# An antibody Fv against a HotDog ACOT-type protein

The starting design was an antibody Fv modelled across loops and helices of a HotDog ACOT-type domain-containing protein from Erythrobacteraceae. Every structure and outcome here was computed, and nothing was measured.

Target: MGVLMNTIPQGFAEMAPYGALHELIGPLYRSKRGQNTVVGMHFEKKHCNAIDTLHGGMLMSLIDTALTLAAFEAAPEGQYAVTQGLSADFLSPARIGDWVEAEVEVLRAGRVAISLDCRVRKDGGEGKLLMRASGLFHVVAPR

Starting design: VH: EVQLVESGGGLVQPGGSLRLSCAASGYTFNSYAINWVRQAPGKGLEWMGWIYTGRGTAIYADSVKGRFTFSLDTSKSTAYLQMNSLRAEDTAVYYCARLTWMNDNGYWGQGTLVTVSS VL: DIQMTQSPSSLSASVGDRVTITCKASQNIVNTLAWYQQKPGKAPKALIYSASRLQSGVPYRFSGSGSGTDFTLTISSLQPEDFATYYCQQDYNALLTFGQGTKVEIK

Backbone model:
């Protein structure tokens, strides 16, 4: 028995694609929990490492997407944010069929930098923690 | 230079069919979805749907679901819009577009006119 | 579907005026909003992405602001070439929608 692989949790909507990575790894889904940006996906075979668990690099791609969305939202109007630093702790595996979510909390949004935390869980926002990450983004002027 | 060029528009009778082409150049075709947008004379823009150029799956607006089909020929960097059971209200300029939310690369073709009339 | 409502439907202004066009979303779309300019007989041209970020080559008199449900396009000093219809468009989800358009006429 298991959860239907194409079931999307309430409050999530499929994201419009934004580039080649999204086309390759998608579909991705977005939501908000309070002020927190959430990005989710169904874990599929194409996302696996050699032992059929969620590839660590795939988790990094998911959190980069979620962190970038949150950082762009937090950047001052007319400006944007670029990644300055990203760190992650890989805590537990996930398996094919799992729903995986990255939830981002903006810790501080200043004039020059945005600091964020990200937690990746399976099976919803109260599920098992798969990864904890942090991001630092530099605020830049329009080109 | 990114370019999108529509072709295949013309006059067609109600109930007829027509296939539009969208030829893309200046970028990696299978890296970005193709949107179809139409504009009836004197009216606003209406999003019709999009196709993932890597996966080949499509999402349609309700107004065109069932009558219109998107497809691809990746070897020609071309997207297609097959329109069936055409009605007078389908008269419009049809655009293909690469629309993105996170960068400054919104690109539109010049449009092709489809007129559905007896 | 996420509905986008623009206001006003049309306006007339003089060269040099500050022009403000608004766009309201039927739900929170964060900052996933773009603005387009369309001149008669031409394809739309992108002006703003992510609510407030100016597209390359667009004059600085154009600016965008807002987040959540309420968004604004401002032309700080209207020029004769700014006569056009302006559209907002959301891309929060995969079912994209446009506002109905705002026609700007120069007196």
């Amino acid at each position: 028995m298991g959860v239907l692989m194409n079931t999307i949790p309430q409050g999530f909507a499929e994201m419009a694609p934004y580039g080649a990575l999204h086309e390759l790894i998608g579909p991705l889904y977005r939501s908000k929990r309070g002020q927190n940006t959430v990005v989710g996906m169904h874990f599929e075979k194409k996302h696996c490492n050699a032992i059929d668990t969620l590839h660590g690099g795939m988790l990094m791609s998911l959190i980069d997407t979620a962190l970038t969305l949150a950082a762009f939202e937090a950047a001052p109007e007319g400006q944007y944010a670029v990644t300055q630093g990203l760190s992650a702790d890989f805590l537990s595996p996930a398996r094919i069929g799992d729903w995986v979510e990255a939830e981002v909390e903006v810790l501080r949004a200043g004039r020059v930098a945005i600091s964020l935390d990200c937690r990746v869980r399976k099976d919803g926002g109260e599920g098992k923690l798969l990864m904890r990450a942090s991001g630092l983004f530099h605020v830049v002027a329009p080109r | 230079e990114v370019q999108l060029v529509e072709s295949g528009g013309g006059l067609v009778q109600p109930g007829g069919s027509l296939r539009l082409s969208c030829a893309a150049s200046g970028y990696t075709f299978n890296s970005y979805a193709i949107n179809w947008v139409r504009q009836a004379p004197g009216k606003g823009l209406e999003w019709m749907g999009w196709i993932y150029t890597g996966r080949g799956t499509a999402i349609y607006a309700d107004s065109v679901k069932g009558r219109f089909t998107f497809s691809l020929d990746t070897s020609k960097s071309t997207a297609y819009l097959q329109m069936n059971s055409l009605r007078a209200e389908d008269t419009a300029v049809y655009y293909c577009a690469r629309l993105t939310w996170m960068n400054d690369n919104g690109y539109w073709g010049q449009g092709t006119l489809v007129t559905v009339s007896s | 579907d996420i509905q986008m409502t623009q206001s006003p439907s049309s306006l007339s202004a003089s060269v040099g005026d500050r022009v403000t066009i608004t766009c309201k979303a039927s739900q929170n779309i964060v900052n996933t909003l773009a603005w387009y300019q369309q001149k008669p007989g031409k394809a739309p041209k992108a002006l703003i992405y992510s609510a407030s970020r100016l597209q390359s080559g667009v004059p600085y008199r154009f600016s965008g602001s807002g987040s959540g449900t309420d968004f604004t396009l401002t032309i700080s000093s209207l020029q004769p070439e700014d006569f056009a219809t302006y559209y907002c468009q959301q891309d929060y989800n995969a079912l994209l929608t446009f506002g109905q358009g705002t026609k700007v006429e120069i007196k």

Binder residues carry HC (heavy chain) or LC (light chain), and unprefixed residues belong to the target. Numbering is sequential along each chain, with no antibody scheme applied.

The HC loops covered P17 through A20 and made backbone hydrogen bonds to E23, while CDR-H3 reached L69 and F72. The LC met E14, R30, K32 and the stretch from F72 to Y80. Each mutant was built on the current lead, initially this design.

## CDR-H3 and the light-chain loops

The first mutant was HC W101->P / LC N31->Y / LC N93->V. The tryptophan had rested on Y18 and L69, LC N31 had hydrogen-bonded to the F72 backbone, and LC N93 had grazed A13, E14 and A16. This variant was predicted to bind more strongly than the start and became the current lead. The proline lay against A16, P17 and Y18, and the valine against A13. The tyrosine bonded to the L69 backbone and covered F72 and E73. Closer nonpolar packing may have helped, though no substitution was tested alone.

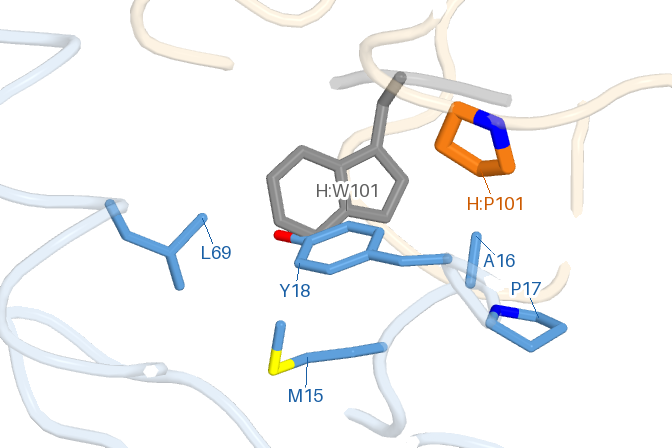
HC W101->P beside A16, P17, Y18 and L69, with the old side chain gray, the new one orange and target residues blue. These views use one predicted model apiece and draw its polar contacts as dashes; some don't hold up in repeat predictions, and the text doesn't count them.

In LC L54->W / LC A94->W, the leucine had lacked a lasting contact, while the alanine had touched E14 and bonded to it backbone to backbone. The prediction: a far worse binder, which was discarded. Neither tryptophan could be placed reliably, so crowding near E14 is only a guess at the cause.

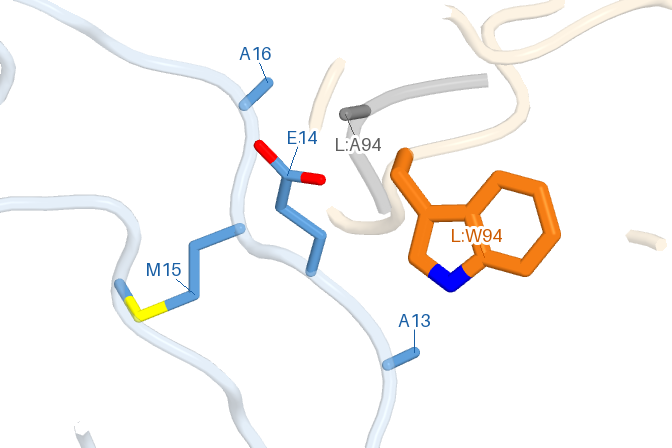
LC A94->W beside A13, E14, M15 and A16.

## Around E23, F72 and Y80

HC A33->G / HC G54->R changed two residues whose backbones had bonded to E23. Introduced into the current lead, the pair was neutral for predicted binding and was not kept. Both bonds disappeared, but the arginine reached L24 and the HC T53 backbone bonded to E23, perhaps compensating.

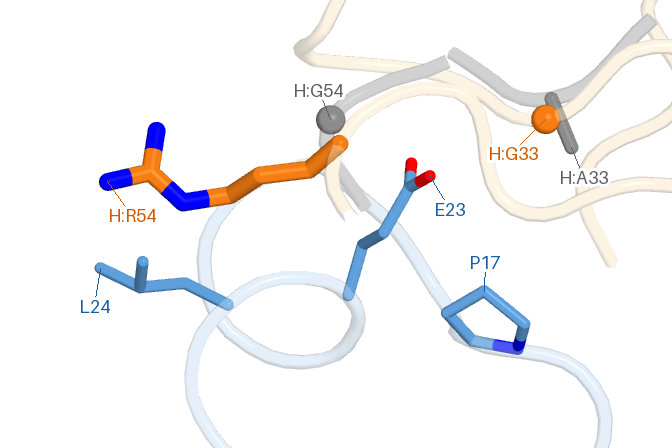
HC A33->G / HC G54->R near P17, E23 and L24.

LC Y31->M / LC Y92->Q replaced the tyrosine at L69, F72 and E73 and another that had leaned on R30 with a backbone hydrogen bond. Computed affinity stood far below that of the current lead, which was retained. Neither new residue had a trustworthy modelled position. Lost aromatic packing on R30 is a plausible but unconfirmed cause.

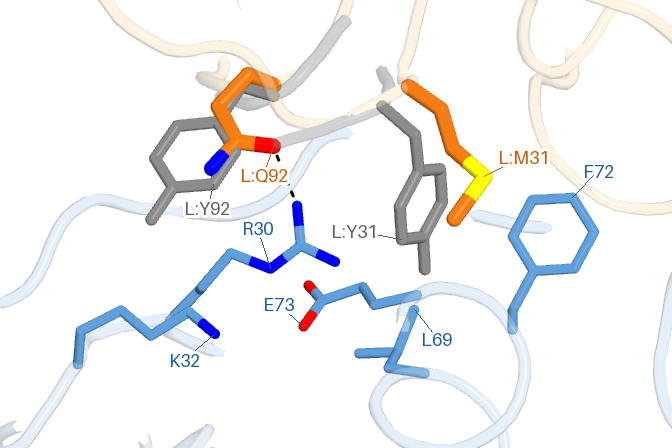
LC Y31->M / LC Y92->Q with R30, K32, L69, F72 and E73.

Next came HC T100->V / LC R53->F. The threonine had touched Y18, while the arginine had lain along F72 and Y80 and bonded to the Q79 backbone. This variant was expected to bind more strongly than the current lead and replaced it. The valine stayed on Y18, and the phenylalanine settled against G78, Q79, Y80 and P142. Both sites offer ring surfaces, which probably suit nonpolar partners. HC T53 also gained a backbone bond to E23.

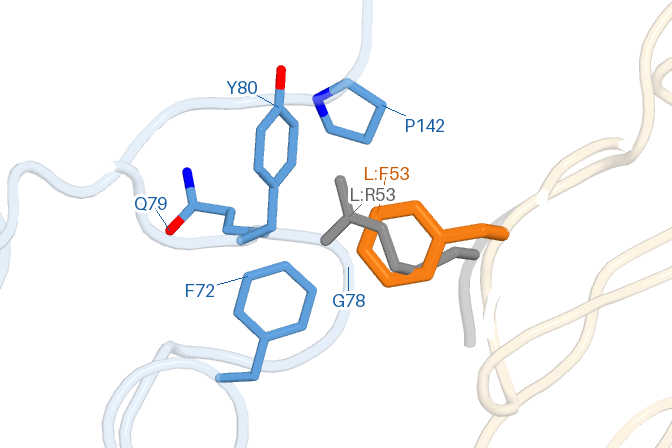
LC R53->F among F72, G78, Q79, Y80 and P142.

LC V30->T / LC Y31->K altered the valine on E73 and the tyrosine at L69, F72 and E73. The modelled result: a better binder, carried forward. The threonine still touched E73, while the lysine packed along F72 and E73 and bonded to the backbones of F72, E73 and A75. Its amine may suit the exposed carbonyls at this helix end, outweighing HC contacts lost at A20, E23 and G26.

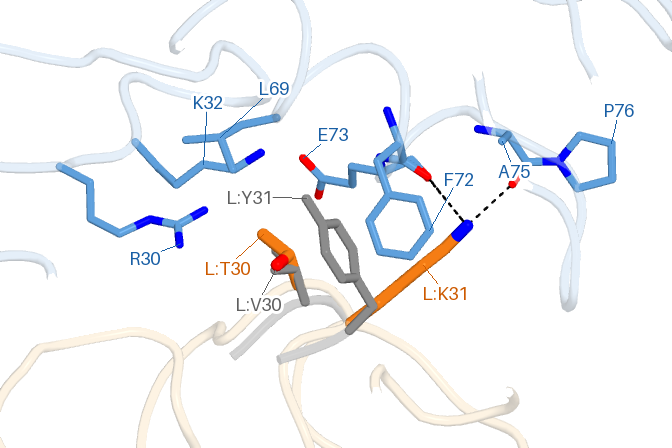
LC V30->T / LC Y31->K near L69, F72, E73 and A75.

## Around R30 and CDR-H2

In HC T57->N / LC T30->D / LC T32->S, the first threonine had no stable partner, the second touched E73 and the third skimmed R30. Together the substitutions were neutral for predicted binding and were left out. The aspartate formed salt bridges with R30 and K32 but sat near E73, where repulsion may have cancelled the gain. The other two positions found no new partners.

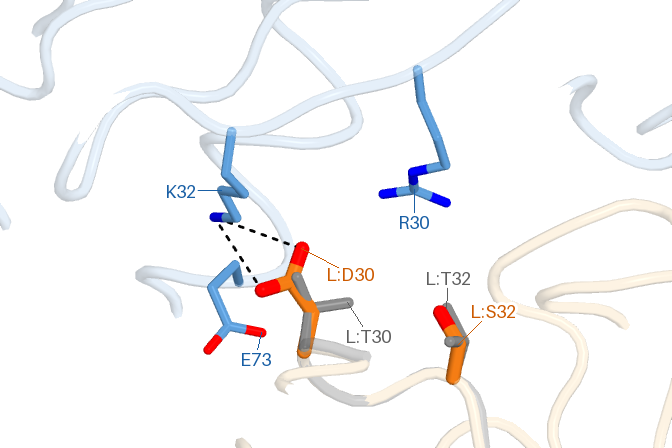
LC T30->D / LC T32->S beside R30, K32 and E73.

HC T57->K / LC D91->L / LC L95->P changed residues that had no persistent target contact. Predicted affinity stood above that of the current lead, and all three were kept. Only the leucine approached the target, brushing A16, so direct contacts did not explain the gain. The effect may have been indirect, since HC S31 and HC Y32 gained contacts with A20 and G19, although LC contacts at R30 and E14 loosened.

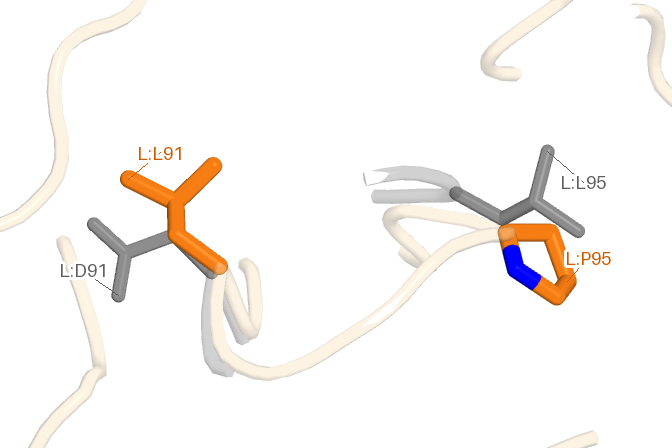
LC D91->L / LC L95->P, with no target residue near enough to draw.

HC S31->N / HC A33->L / LC Y92->N replaced the serine bonded to A20, the alanine bonded to E23 and the tyrosine on R30. This variant was expected to bind far more weakly than the current lead and was dropped. Both HC backbone bonds vanished, although the leucine touched P17 and LC N92 hydrogen-bonded to R30. Larger side chains may have displaced CDR-H1, or the missing ring may have mattered.

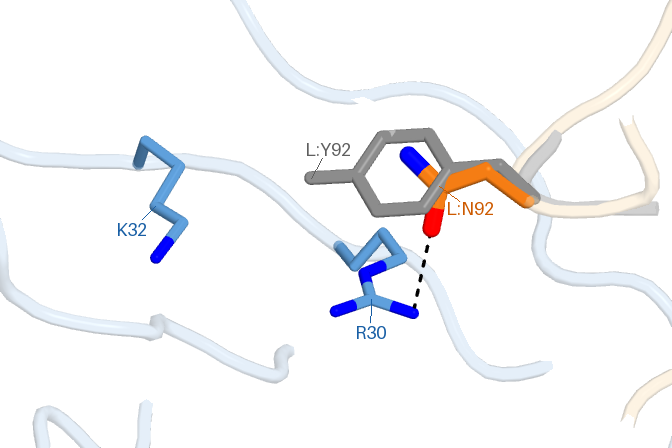
LC Y92->N beside R30 and K32.

In HC G54->S / HC R55->S / LC T32->D, the glycine had bonded to E23 and the threonine had grazed Y18 and R30. The arginine had bonded to the G26 backbone, touched P27 and paired with E44, close to the like-charged K46. The prediction: no appreciable change in binding, so the lead stayed. HC S55 lost hold of the target, while HC S54 added bonds to E23, and the aspartate bonded to Y18 and formed a salt bridge with R30. Gains and losses may have balanced.

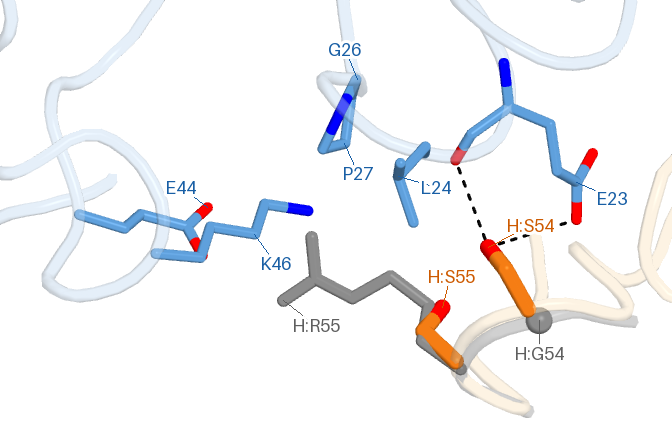
HC G54->S / HC R55->S near E23, G26, P27, E44 and K46.

## Around Y80, E44 and E14

LC F53->L / LC L91->Y / LC A94->I changed the phenylalanine spanning F72, G78, Q79, Y80 and P142, the leucine brushing A16 and the alanine bonded to the E14 backbone. Introduced into the current lead, they were a setback for predicted binding and were rejected. LC L53 no longer reached F72, the tyrosine only skimmed A16, and the isoleucine kept the backbone bond while adding packing on E14. The missing F72 contact, or HC contacts lost at E14, G19 and A20, may account for the decline.

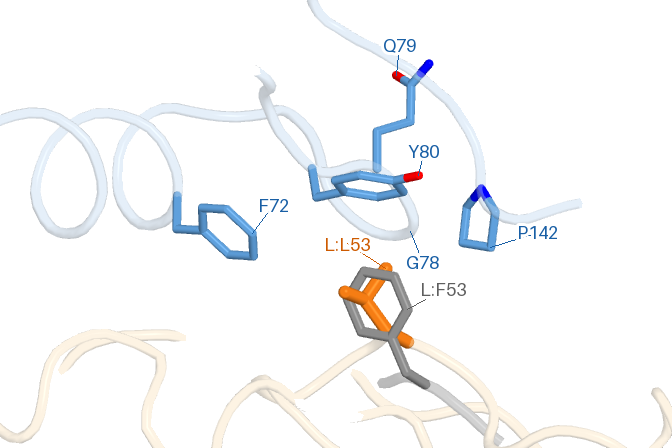
LC F53->L among F72, G78, Q79, Y80 and P142.

HC N30->T / HC R55->S / HC N105->D replaced an asparagine skimming E23, the arginine at G26, P27 and E44, and an asparagine with no regular contact. Computed affinity was about level with the current lead's, and nothing was adopted. The serine again lost the arginine's contacts, and the other two gained none. The arginine may therefore contribute little overall, perhaps because K46 offsets its attraction to E44.

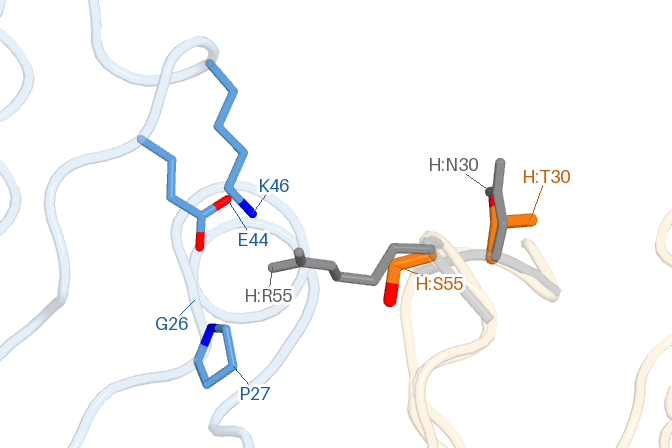
HC N30->T / HC R55->S, shown with G26, P27, E44 and K46.

In HC I59->T / LC V93->L, the isoleucine had rested on E14 and the valine on A13, E14 and R30. This mutant was predicted to bind more weakly than the current lead and was set aside. The threonine hydrogen-bonded to E14, but packing on that residue disappeared at both positions and at HC Y52. One new bond probably could not replace that nonpolar cover.

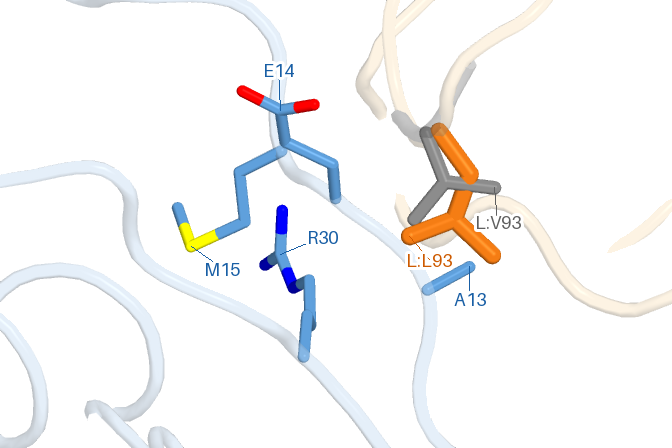
LC V93->L beside A13, E14, M15 and R30.

LC Y92->F / LC V93->I altered the tyrosine on R30 and the valine on A13, E14 and R30. The computed result: a worse binder, not carried forward. Both new residues kept the same partners, so the contacts did not explain the loss.

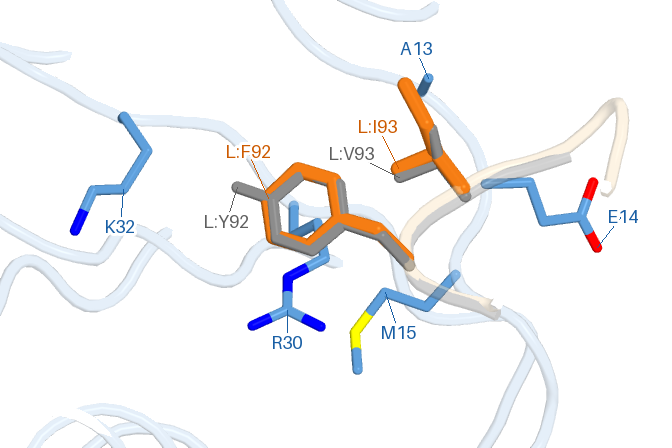
LC Y92->F / LC V93->I near A13, E14, R30 and K32.

## The whole interface

The best design was the lead established by HC T57->K / LC D91->L / LC L95->P. It also carried HC T100->V / HC W101->P / LC V30->T / LC N31->K / LC R53->F / LC N93->V. It was predicted to bind far better than the start, with a confidently modelled interface.

Final design: VH: EVQLVESGGGLVQPGGSLRLSCAASGYTFNSYAINWVRQAPGKGLEWMGWIYTGRGKAIYADSVKGRFTFSLDTSKSTAYLQMNSLRAEDTAVYYCARLVPMNDNGYWGQGTLVTVSS VL: DIQMTQSPSSLSASVGDRVTITCKASQNITKTLAWYQQKPGKAPKALIYSASFLQSGVPYRFSGSGSGTDFTLTISSLQPEDFATYYCQQLYVAPLTFGQGTKVEIK

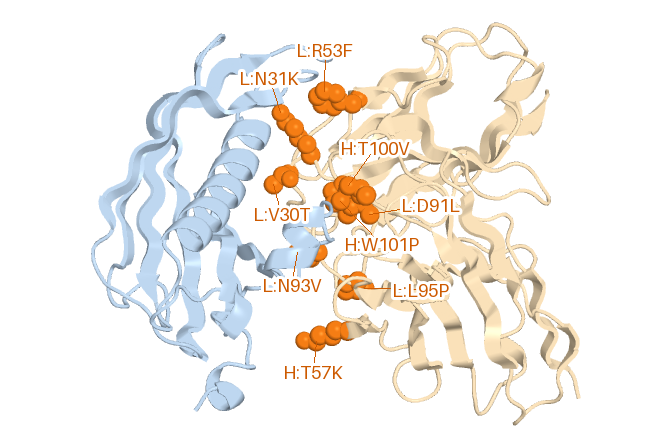
The final complex, with the target pale blue, the binder pale orange and side chains that differ from the start as orange spheres.

The predictions favored compact nonpolar residues at HC 100 and HC 101 against Y18, phenylalanine at LC 53 across F72, Y80 and P142, and lysine at LC 31 toward the F72 and A75 backbones. They also favored keeping LC Y92 on R30, HC I59 and LC V93 on E14, and small residues at HC 31, HC 33 and LC 94, whose backbones bonded to A20, E23 and E14. HC W50, HC Y52 and HC M102 supplied further packing but were never varied.

The changes to avoid, by the same predictions, were added bulk at those small positions or at LC 93, and polar residues in place of packing at LC 92 or HC 59. Extra salt bridges to R30 brought no net gain. Because every mutant combined substitutions, each positional preference remains an inference.